# A nanobody across helices and loops

The surface covered by this nanobody ran from a helix bearing both charged and greasy side chains, across neighbouring loops, to a lysine-rich tail. It belonged to the target, a dinitrogenase iron-molybdenum cofactor biosynthesis domain-containing protein. Every structure and outcome here was computed, and none was confirmed by experiment.

Target sequence: MSTEKFKTAFIAYVPDAEPQRDKCKIETSLYELTSILVKDEDQAIEVCQELVKQGIHSIILCPGFTHKTIGKIIEATGEKVGISVARGDDKSTKIALKAMEEAGWFKEKSKE

Starting nanobody: QVQLVESGGGLVQAGGSLRLSCAASGSIGIIYRMGWYRQAPGKQRELVAAIYGNGYLDYADSVKGRFTISRDNAKNTVYLQMNSLKPGDTAVYYCNLLARNKGEYLKYWGQGTQVTVSS

Predicted structure:
Amino acid sequence: MSTEKFKTAFIAYVPDAEPQRDKCKIETSLYELTSILVKDEDQAIEVCQELVKQGIHSIILCPGFTHKTIGKIIEATGEKVGISVARGDDKSTKIALKAMEEAGWFKEKSKE
Amino acid sequence: QVQLVESGGGLVQAGGSLRLSCAASGSIGIIYRMGWYRQAPGKQRELVAAIYGNGYLDYADSVKGRFTISRDNAKNTVYLQMNSLKPGDTAVYYCNLLARNKGEYLKYWGQGTQVTVSS
């Protein structure tokens, strides 16, 4: 008798992401983890809705998701999947943000 | 379009206090960090104080215990209360914002406000 795996996804905001290209899956006999990168809220919602159609059980959102966006995702997925949010804790968020800056995450805004 | 407007700089005697403010105008999505850098003549620009999106407060060692950063979320405004000022605090102070706005990750700078501490 085959047993359905526990299927999860991790969604992260990345400024140059293309979710059709930028994804991967890790599997064991019990578990699937799909990681998908998105660049904005619209992509995040679309990806989450597609994951629901594919039978995902739980979605983990990276720390860059606001309370407002999380609410939109819960609504858009019809409350059919578990939603969890990773958080940036205390001063460790400084370490991550510094690395993001050094990687070129943030563009200098011109006066235009 | 987001603009940062600084105020509160000026000339003050050593031991005195100043309060800087920085108001962000326009529509802002996600704030990752908002805070203050300073640059004295002949020196590199350095972080003074910042508030991170998760509420973490960060201070340069040279200002700990003397400076306090705070935020008024309703006004998208950050304040720097500077007490026990020293001549070594003399610099141009720049407001800095790291944000994600309409799918773009952007770094904004204010025009700077001069703080001069006389002995």
């Amino acid at each position: 008798m085959s047993t359905e795996k526990f299927k999860t996804a991790f969604i992260a905001y990345v400024p140059d992401a293309e979710p059709q290209r930028d994804k991967c899956k890790i599997e064991t006999s019990l578990y699937e983890l799909t990681s998908i990168l998105v660049k904005d809220e619209d992509q995040a919602i679309e990806v989450c809705q597609e994951l629901v159609k594919q039978g995902i059980h739980s979605i983990i959102l990276c720390p860059g998701f606001t309370h407002k966006t999380i609410g939109k995702i819960i609504e858009a997925t019809g409350e059919k999947v578990g939603i969890s949010v990773a958080r940036g804790d205390d001063k460790s968020t400084k370490i991550a943000l510094k690395a993001m800056e050094e990687a070129g995450w943030f563009k200098e805004k011109s006066k235009e | 379009q987001v603009q940062l407007v600084e105020s509160g700089g000026g000339l003050v005697q050593a031991g005195g206090s100043l309060r800087l403010s920085c108001a962000a105008s326009g529509s802002i999505g996600i704030i990752y960090r908002m805070g203050w850098y300073r640059q004295a003549p002949g020196k590199q620009r350095e972080l003074v104080a910042a508030i991170y999106g998760n509420g973490y407060l960060d201070y340069a060692d040279s200002v700990k215990g003397r400076f306090t950063i705070s935020r008024d979320n309703a006004k998208n405004t950050v304040y720097l209360q500077m007490n026990s000022l020293k001549p070594g605090d003399t610099a141009v102070y720049y407001c800095n914002l790291l944000a994600r706005n309409k799918g773009e990750y952007l770094k904004y700078w204010g025009q700077g406000t001069q703080v001069t501490v006389s002995s």

Residues were numbered sequentially along each chain, without an antibody numbering scheme. Each swap was made in the binder and judged against the working design, the best one so far.

## CDR3 and the target's tail

Tyr108→Trp was predicted to be binding-neutral. Both rings rested against the target's Lys109, and the larger one found no further partner. The starting nanobody remained the working design.

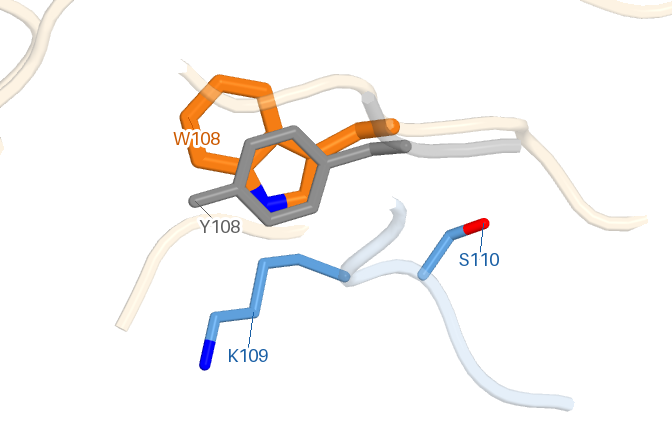
Tyr108→Trp beside target Lys109 and Ser110, with the old side chain gray, the new one orange and the target's residues blue. Each close-up shows one of several predicted models, with close polar atoms joined by dashes; some don't hold up in repeat predictions, and the text doesn't count them.

Consider Lys107→Tyr. Predicted affinity was neither raised nor lowered. A salt bridge to target Glu101 became a hydrogen bond, the ring added packing against target Phe106, and the backbone bonds to the tail held. The exchange seemed to balance out, and lysine stayed.

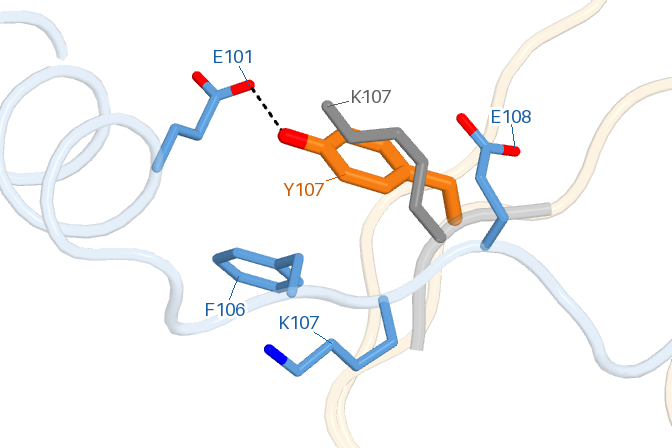
Lys107→Tyr with target Glu101, Phe106, Lys107 and Glu108.

Introduced into this binder, Ala99→Gly was a neutral change for modelled binding. Either residue only grazed target Phe106, so the methyl group apparently contributed little. Alanine stayed.

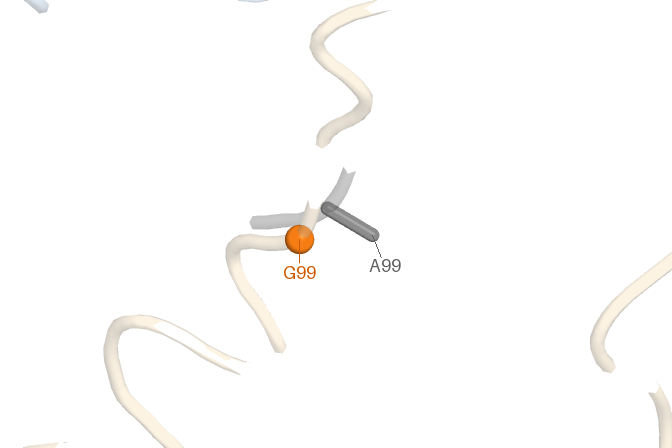
Ala99→Gly, with no target residue near enough to be drawn.

## The helix and the loops around it

When Tyr56→Leu and Gly103→Ser were introduced, predicted binding stayed about the same. Leucine still lay against target Lys91 and Lys94 but no longer reached Asp90, while serine picked up target Asp40. Neither swap was kept.

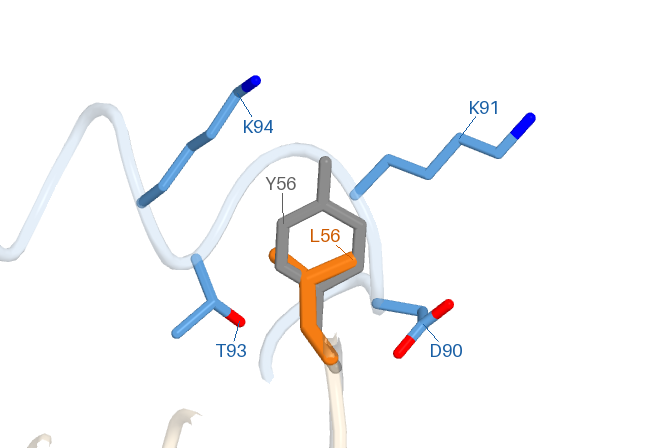
Tyr56→Leu with target Asp90, Lys91, Thr93 and Lys94.

Tyr105→Trp was binding-neutral in the prediction. Tyrosine sat against the target's Pro15, Trp105 and Phe106, a hydrophobic patch well suited to a ring. Tryptophan extended to target Tyr13 and Val14 without evident benefit, so tyrosine remained.

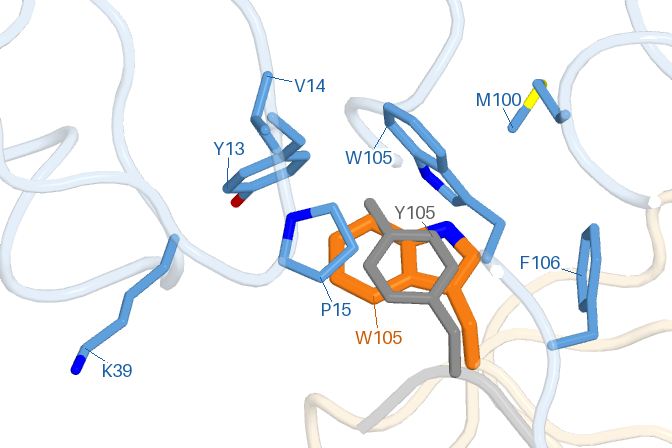
Tyr105→Trp among target Tyr13, Val14, Pro15, Trp105 and Phe106.

Next came Ala99→Gln with Arg100→Asn. Relative to the working design, predicted affinity was raised. Glutamine, like alanine, scarcely met the target. Asparagine kept arginine's contact with target Tyr13 but gave up its hydrogen bond to the Lys39 backbone.

Elsewhere, binder Lys102 formed a backbone-to-backbone bond with target Glu41, and binder Ile30 reached target Gly64 and Phe65. The loops may have settled into a better fit, though neither swap could be credited alone. Both entered the working design.

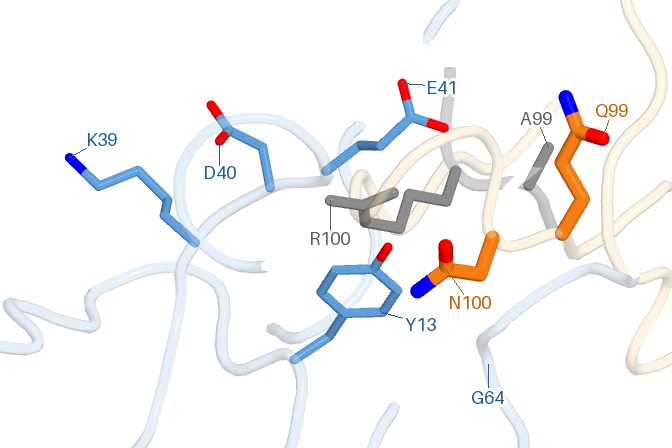
Ala99→Gln and Arg100→Asn near target Tyr13, Lys39, Asp40, Glu41 and Gly64.

Introduced together, Asp58→Tyr and Gly103→Lys were a setback for predicted binding. Tyrosine still touched target Lys94 but could not replace aspartate's salt bridge, and the new lysine found no steady partner. The lost charge pairing was a plausible cause, though the pair left that unproven. Both were dropped.

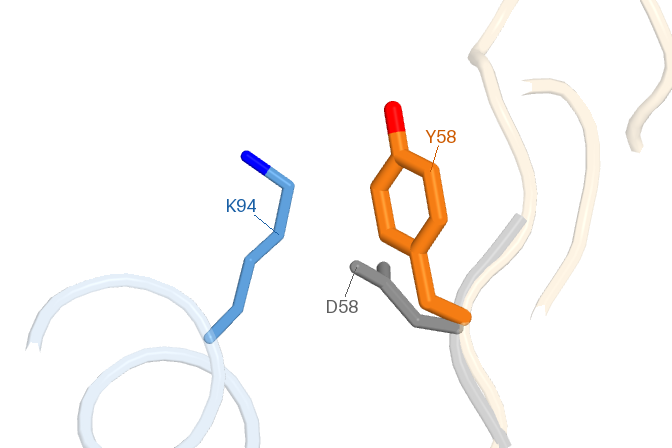
Asp58→Tyr beside target Lys94, with the old binder laid onto the new pose.

When Lys102→Asp and Gly103→Ser went in, modelled binding weakened. Aspartate escaped the like charge of target Lys72 and formed a salt bridge with Lys68, but the backbone bond and packing at target Glu41 disappeared. Serine had been tolerated in an earlier pair, so suspicion leaned toward position 102. Neither was retained.

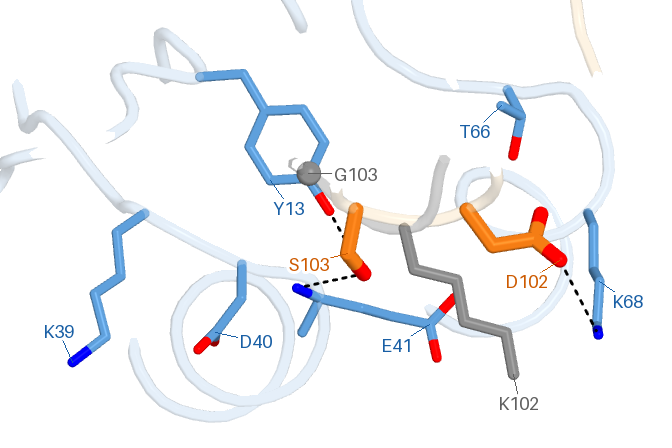
Lys102→Asp and Gly103→Ser near target Asp40, Glu41, Thr66 and Lys68.

## The tail and the hydrophobic patch

Tyr108→Lys was a predicted gain for binding. Lysine preserved the contact with target Lys109, hydrogen-bonded to its backbone and formed a salt bridge with target Glu112. Binder Glu104 also paired with target Lys109. A flexible, charged side chain apparently suited this polar tail better than either ring had, and it joined the working design.

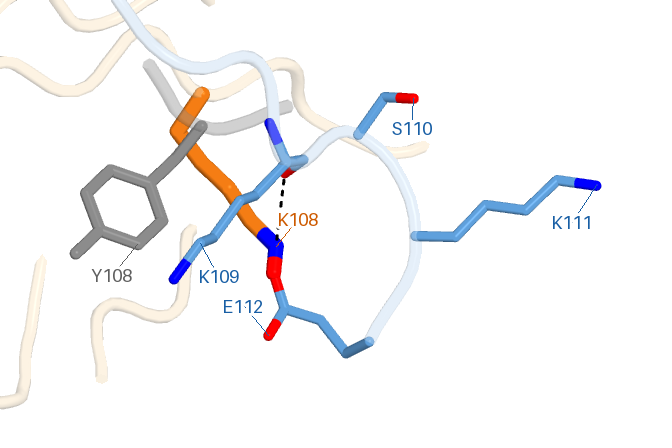
Tyr108→Lys alongside target Lys109, Ser110, Lys111 and Glu112.

Take Tyr52→Phe with Tyr105→Leu. Predicted affinity was lowered sharply. Phenylalanine kept tyrosine's contacts with target Thr93, Lys94 and Leu97. By now, however, binder Tyr105 also reached target Tyr13 and Met100 and hydrogen-bonded to the Tyr13 backbone, and leucine lost all of this. That made leucine the likelier culprit, although it was not tested alone. Both tyrosines stayed.

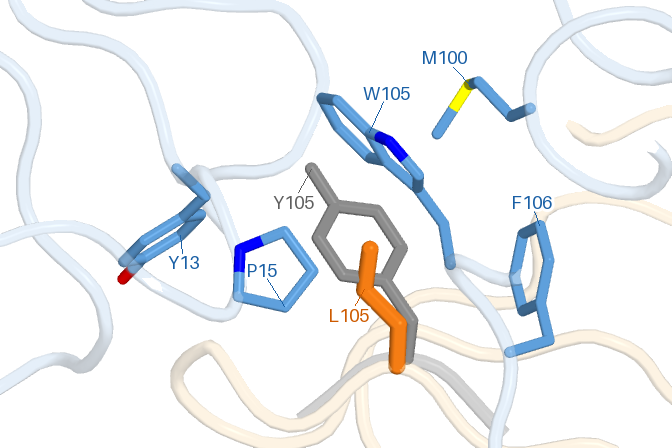
Tyr105→Leu with target Tyr13, Pro15, Met100, Trp105 and Phe106.

## CDR3 and the acidic residues

Introduced alone, Lys102→Phe was a major setback for computed binding. The backbone bond and packing at target Glu41 vanished, leaving the ring just brushing Asp40. Although any side chain could in principle leave a backbone bond intact, lysine seemed to favor the loop position that made it possible. Lysine was kept.

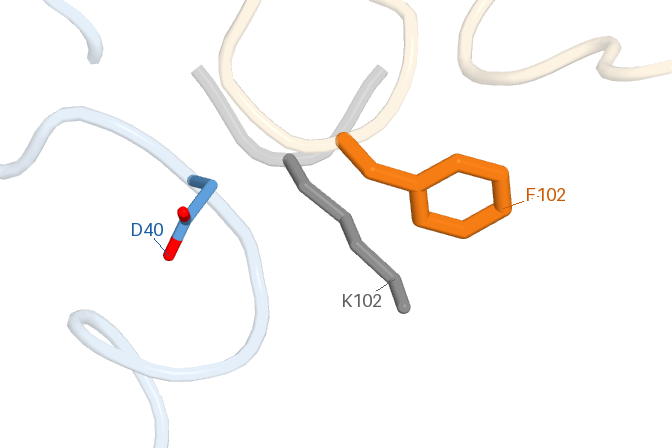
Lys102→Phe near target Asp40, with the old binder laid onto the new pose.

When Tyr32→Ala and Lys107→His were introduced, predicted binding weakened greatly. The tyrosine had lain against target Gly64, Leu97 and Phe106, while the lysine had formed salt bridges with target Glu101 and Glu108. Alanine offers little bulk and histidine is mostly uncharged, so either could have hurt. The variant could not be placed reliably enough to read new contacts, and it was discarded.

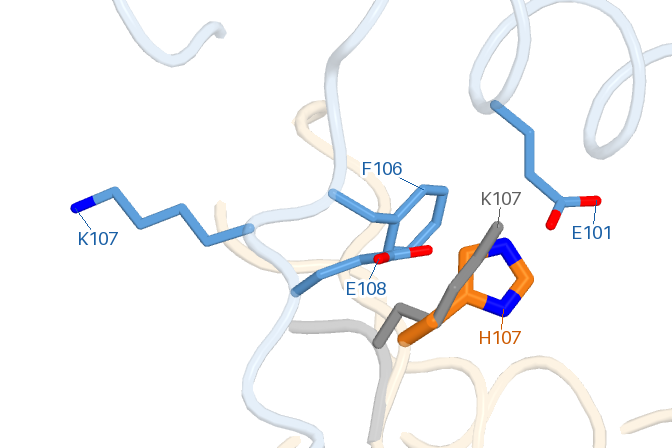
Lys107→His with target Glu101, Phe106, Lys107 and Glu108, the variant laid onto the earlier design's pose.

## CDR2 and the hydrophobic patch

Tyr56→Ser was predicted to be binding-neutral. The ring had covered target Asp90, Lys91 and Lys94, whereas serine only skimmed Lys94. Together with the earlier leucine, this suggested that those contacts mattered little. The working design was unchanged.

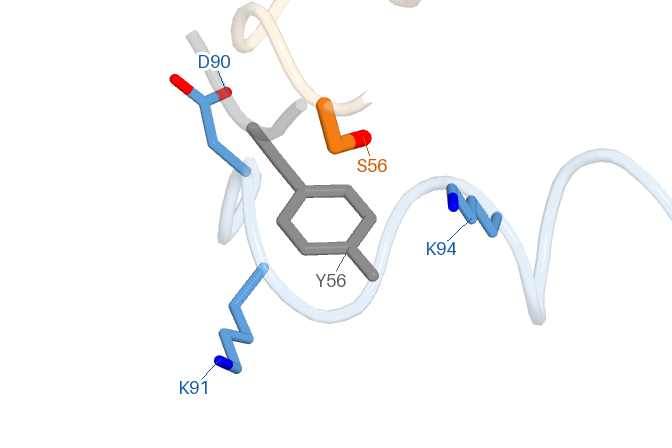
Tyr56→Ser beside target Asp90, Lys91 and Lys94.

Consider Tyr105→Trp again, now in the updated working design. Predicted affinity was lowered. Tryptophan touched the same target residues but lost the hydrogen bond to the Tyr13 backbone, which tyrosine had not been making when this swap was neutral. That was at best a partial explanation, since the Ser56 design had shed the same bond without cost. The salt bridge from binder Glu104 to target Lys109 also went, and tyrosine stayed.

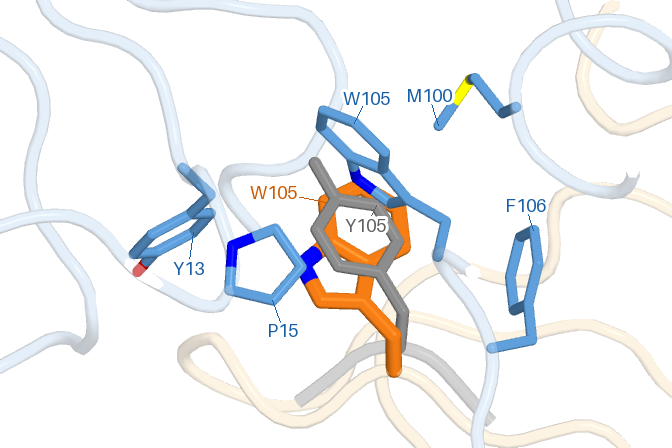
Tyr105→Trp with target Tyr13, Pro15, Met100, Trp105 and Phe106.

## CDR1 and the loops facing it

Introduced as a pair, Gly29→His and Lys102→His were a setback for modelled binding. His29 reached target Glu41, but His102 lost lysine's hold on that residue and hardly met Asp40. This echoed the other replacements of Lys102, although His29 may have shared the blame. Neither was carried forward.

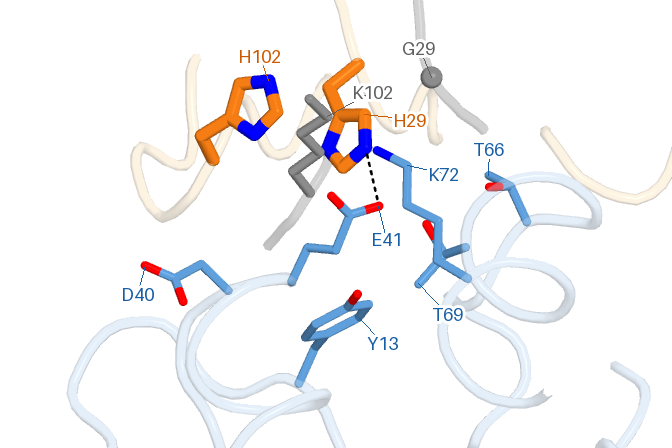
Gly29→His and Lys102→His near target Asp40, Glu41, Thr66 and Lys72.

When Ile30→Phe and Tyr32→Phe were introduced, predicted binding improved. Phe30 kept isoleucine's contact with target Gly64 but let go of Phe65 and Thr66. Phe32 retained target Gly64, Leu97 and Phe106 and added Pro63. Losing a hydroxyl may have suited that largely nonpolar site, though the contacts could not apportion the gain. Both swaps entered the working design.

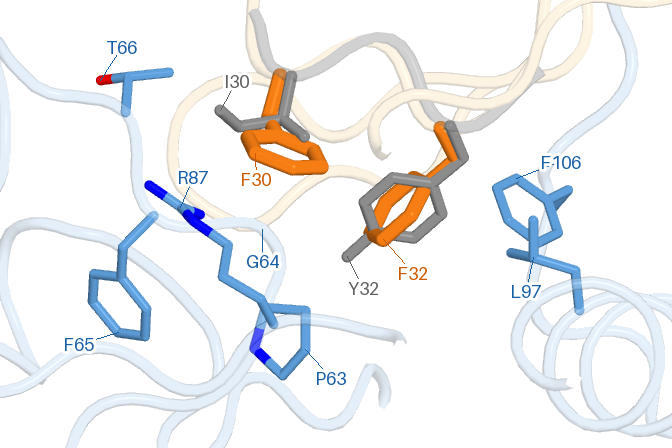
Ile30→Phe and Tyr32→Phe with target Pro63, Gly64, Phe65, Thr66, Leu97 and Phe106.

Phe30→Pro was a large predicted loss for binding. Proline touched target Thr66 instead of Gly64, a modest shift that hardly explained so steep a fall. Its constrained backbone may have reshaped CDR1 in a way that isoleucine and phenylalanine had not. Phenylalanine stayed.

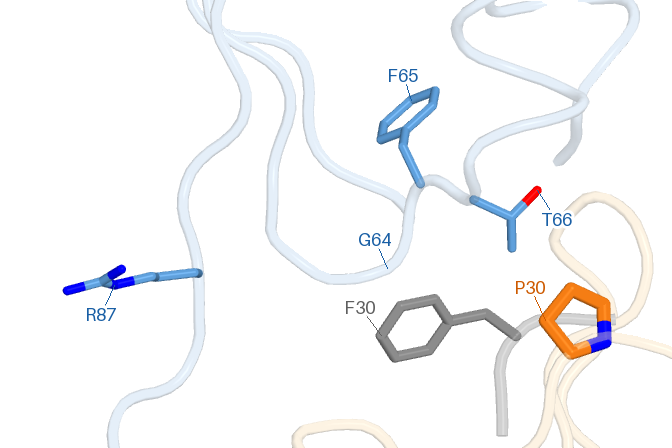
Phe30→Pro near target Gly64, Phe65, Thr66 and Arg87.

## What this surface asked of a binder

The best design carried Ile30→Phe, Tyr32→Phe, Ala99→Gln, Arg100→Asn and Tyr108→Lys. It was predicted to bind far better than the starting nanobody, with a confidently modelled interface.

Final nanobody: QVQLVESGGGLVQAGGSLRLSCAASGSIGFIFRMGWYRQAPGKQRELVAAIYGNGYLDYADSVKGRFTISRDNAKNTVYLQMNSLKPGDTAVYYCNLLQNNKGEYLKKWGQGTQVTVSS

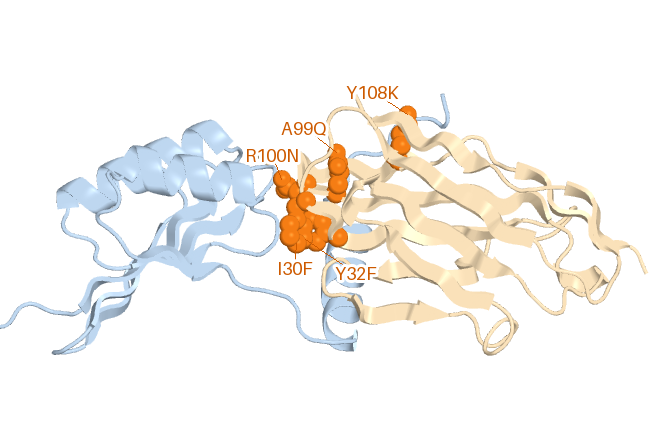
The whole final complex, with the target pale blue, the binder pale orange and the side chains that differ from the start as orange spheres.

The predictions favored aromatic rings on the target's hydrophobic surface: binder Tyr105 against target Tyr13, Pro15, Met100, Trp105 and Phe106, and binder Phe32 against target Leu97 and Phe106. Binder Phe30, adopted with Phe32, sat at target Gly64.

Around those rings they favored polar partners. Binder Lys102 held target Glu41 through the backbone, and binder Asp58 paired with target Lys94. Binder position 107 bonded to the tail's backbone and met target Glu101 with either lysine or tyrosine. At binder position 108, lysine beat the rings, although in the final model it bonded to the target's Ser110 backbone instead of Glu112. Binder positions 56 and 99 appeared tolerant.

The predictions disfavored proline at binder position 30, every replacement tried for Lys102 and, in the refined interface, departures from Tyr105. Designs that removed the ring at 32 or the acid at 58 also fared worse, though each carried a second swap.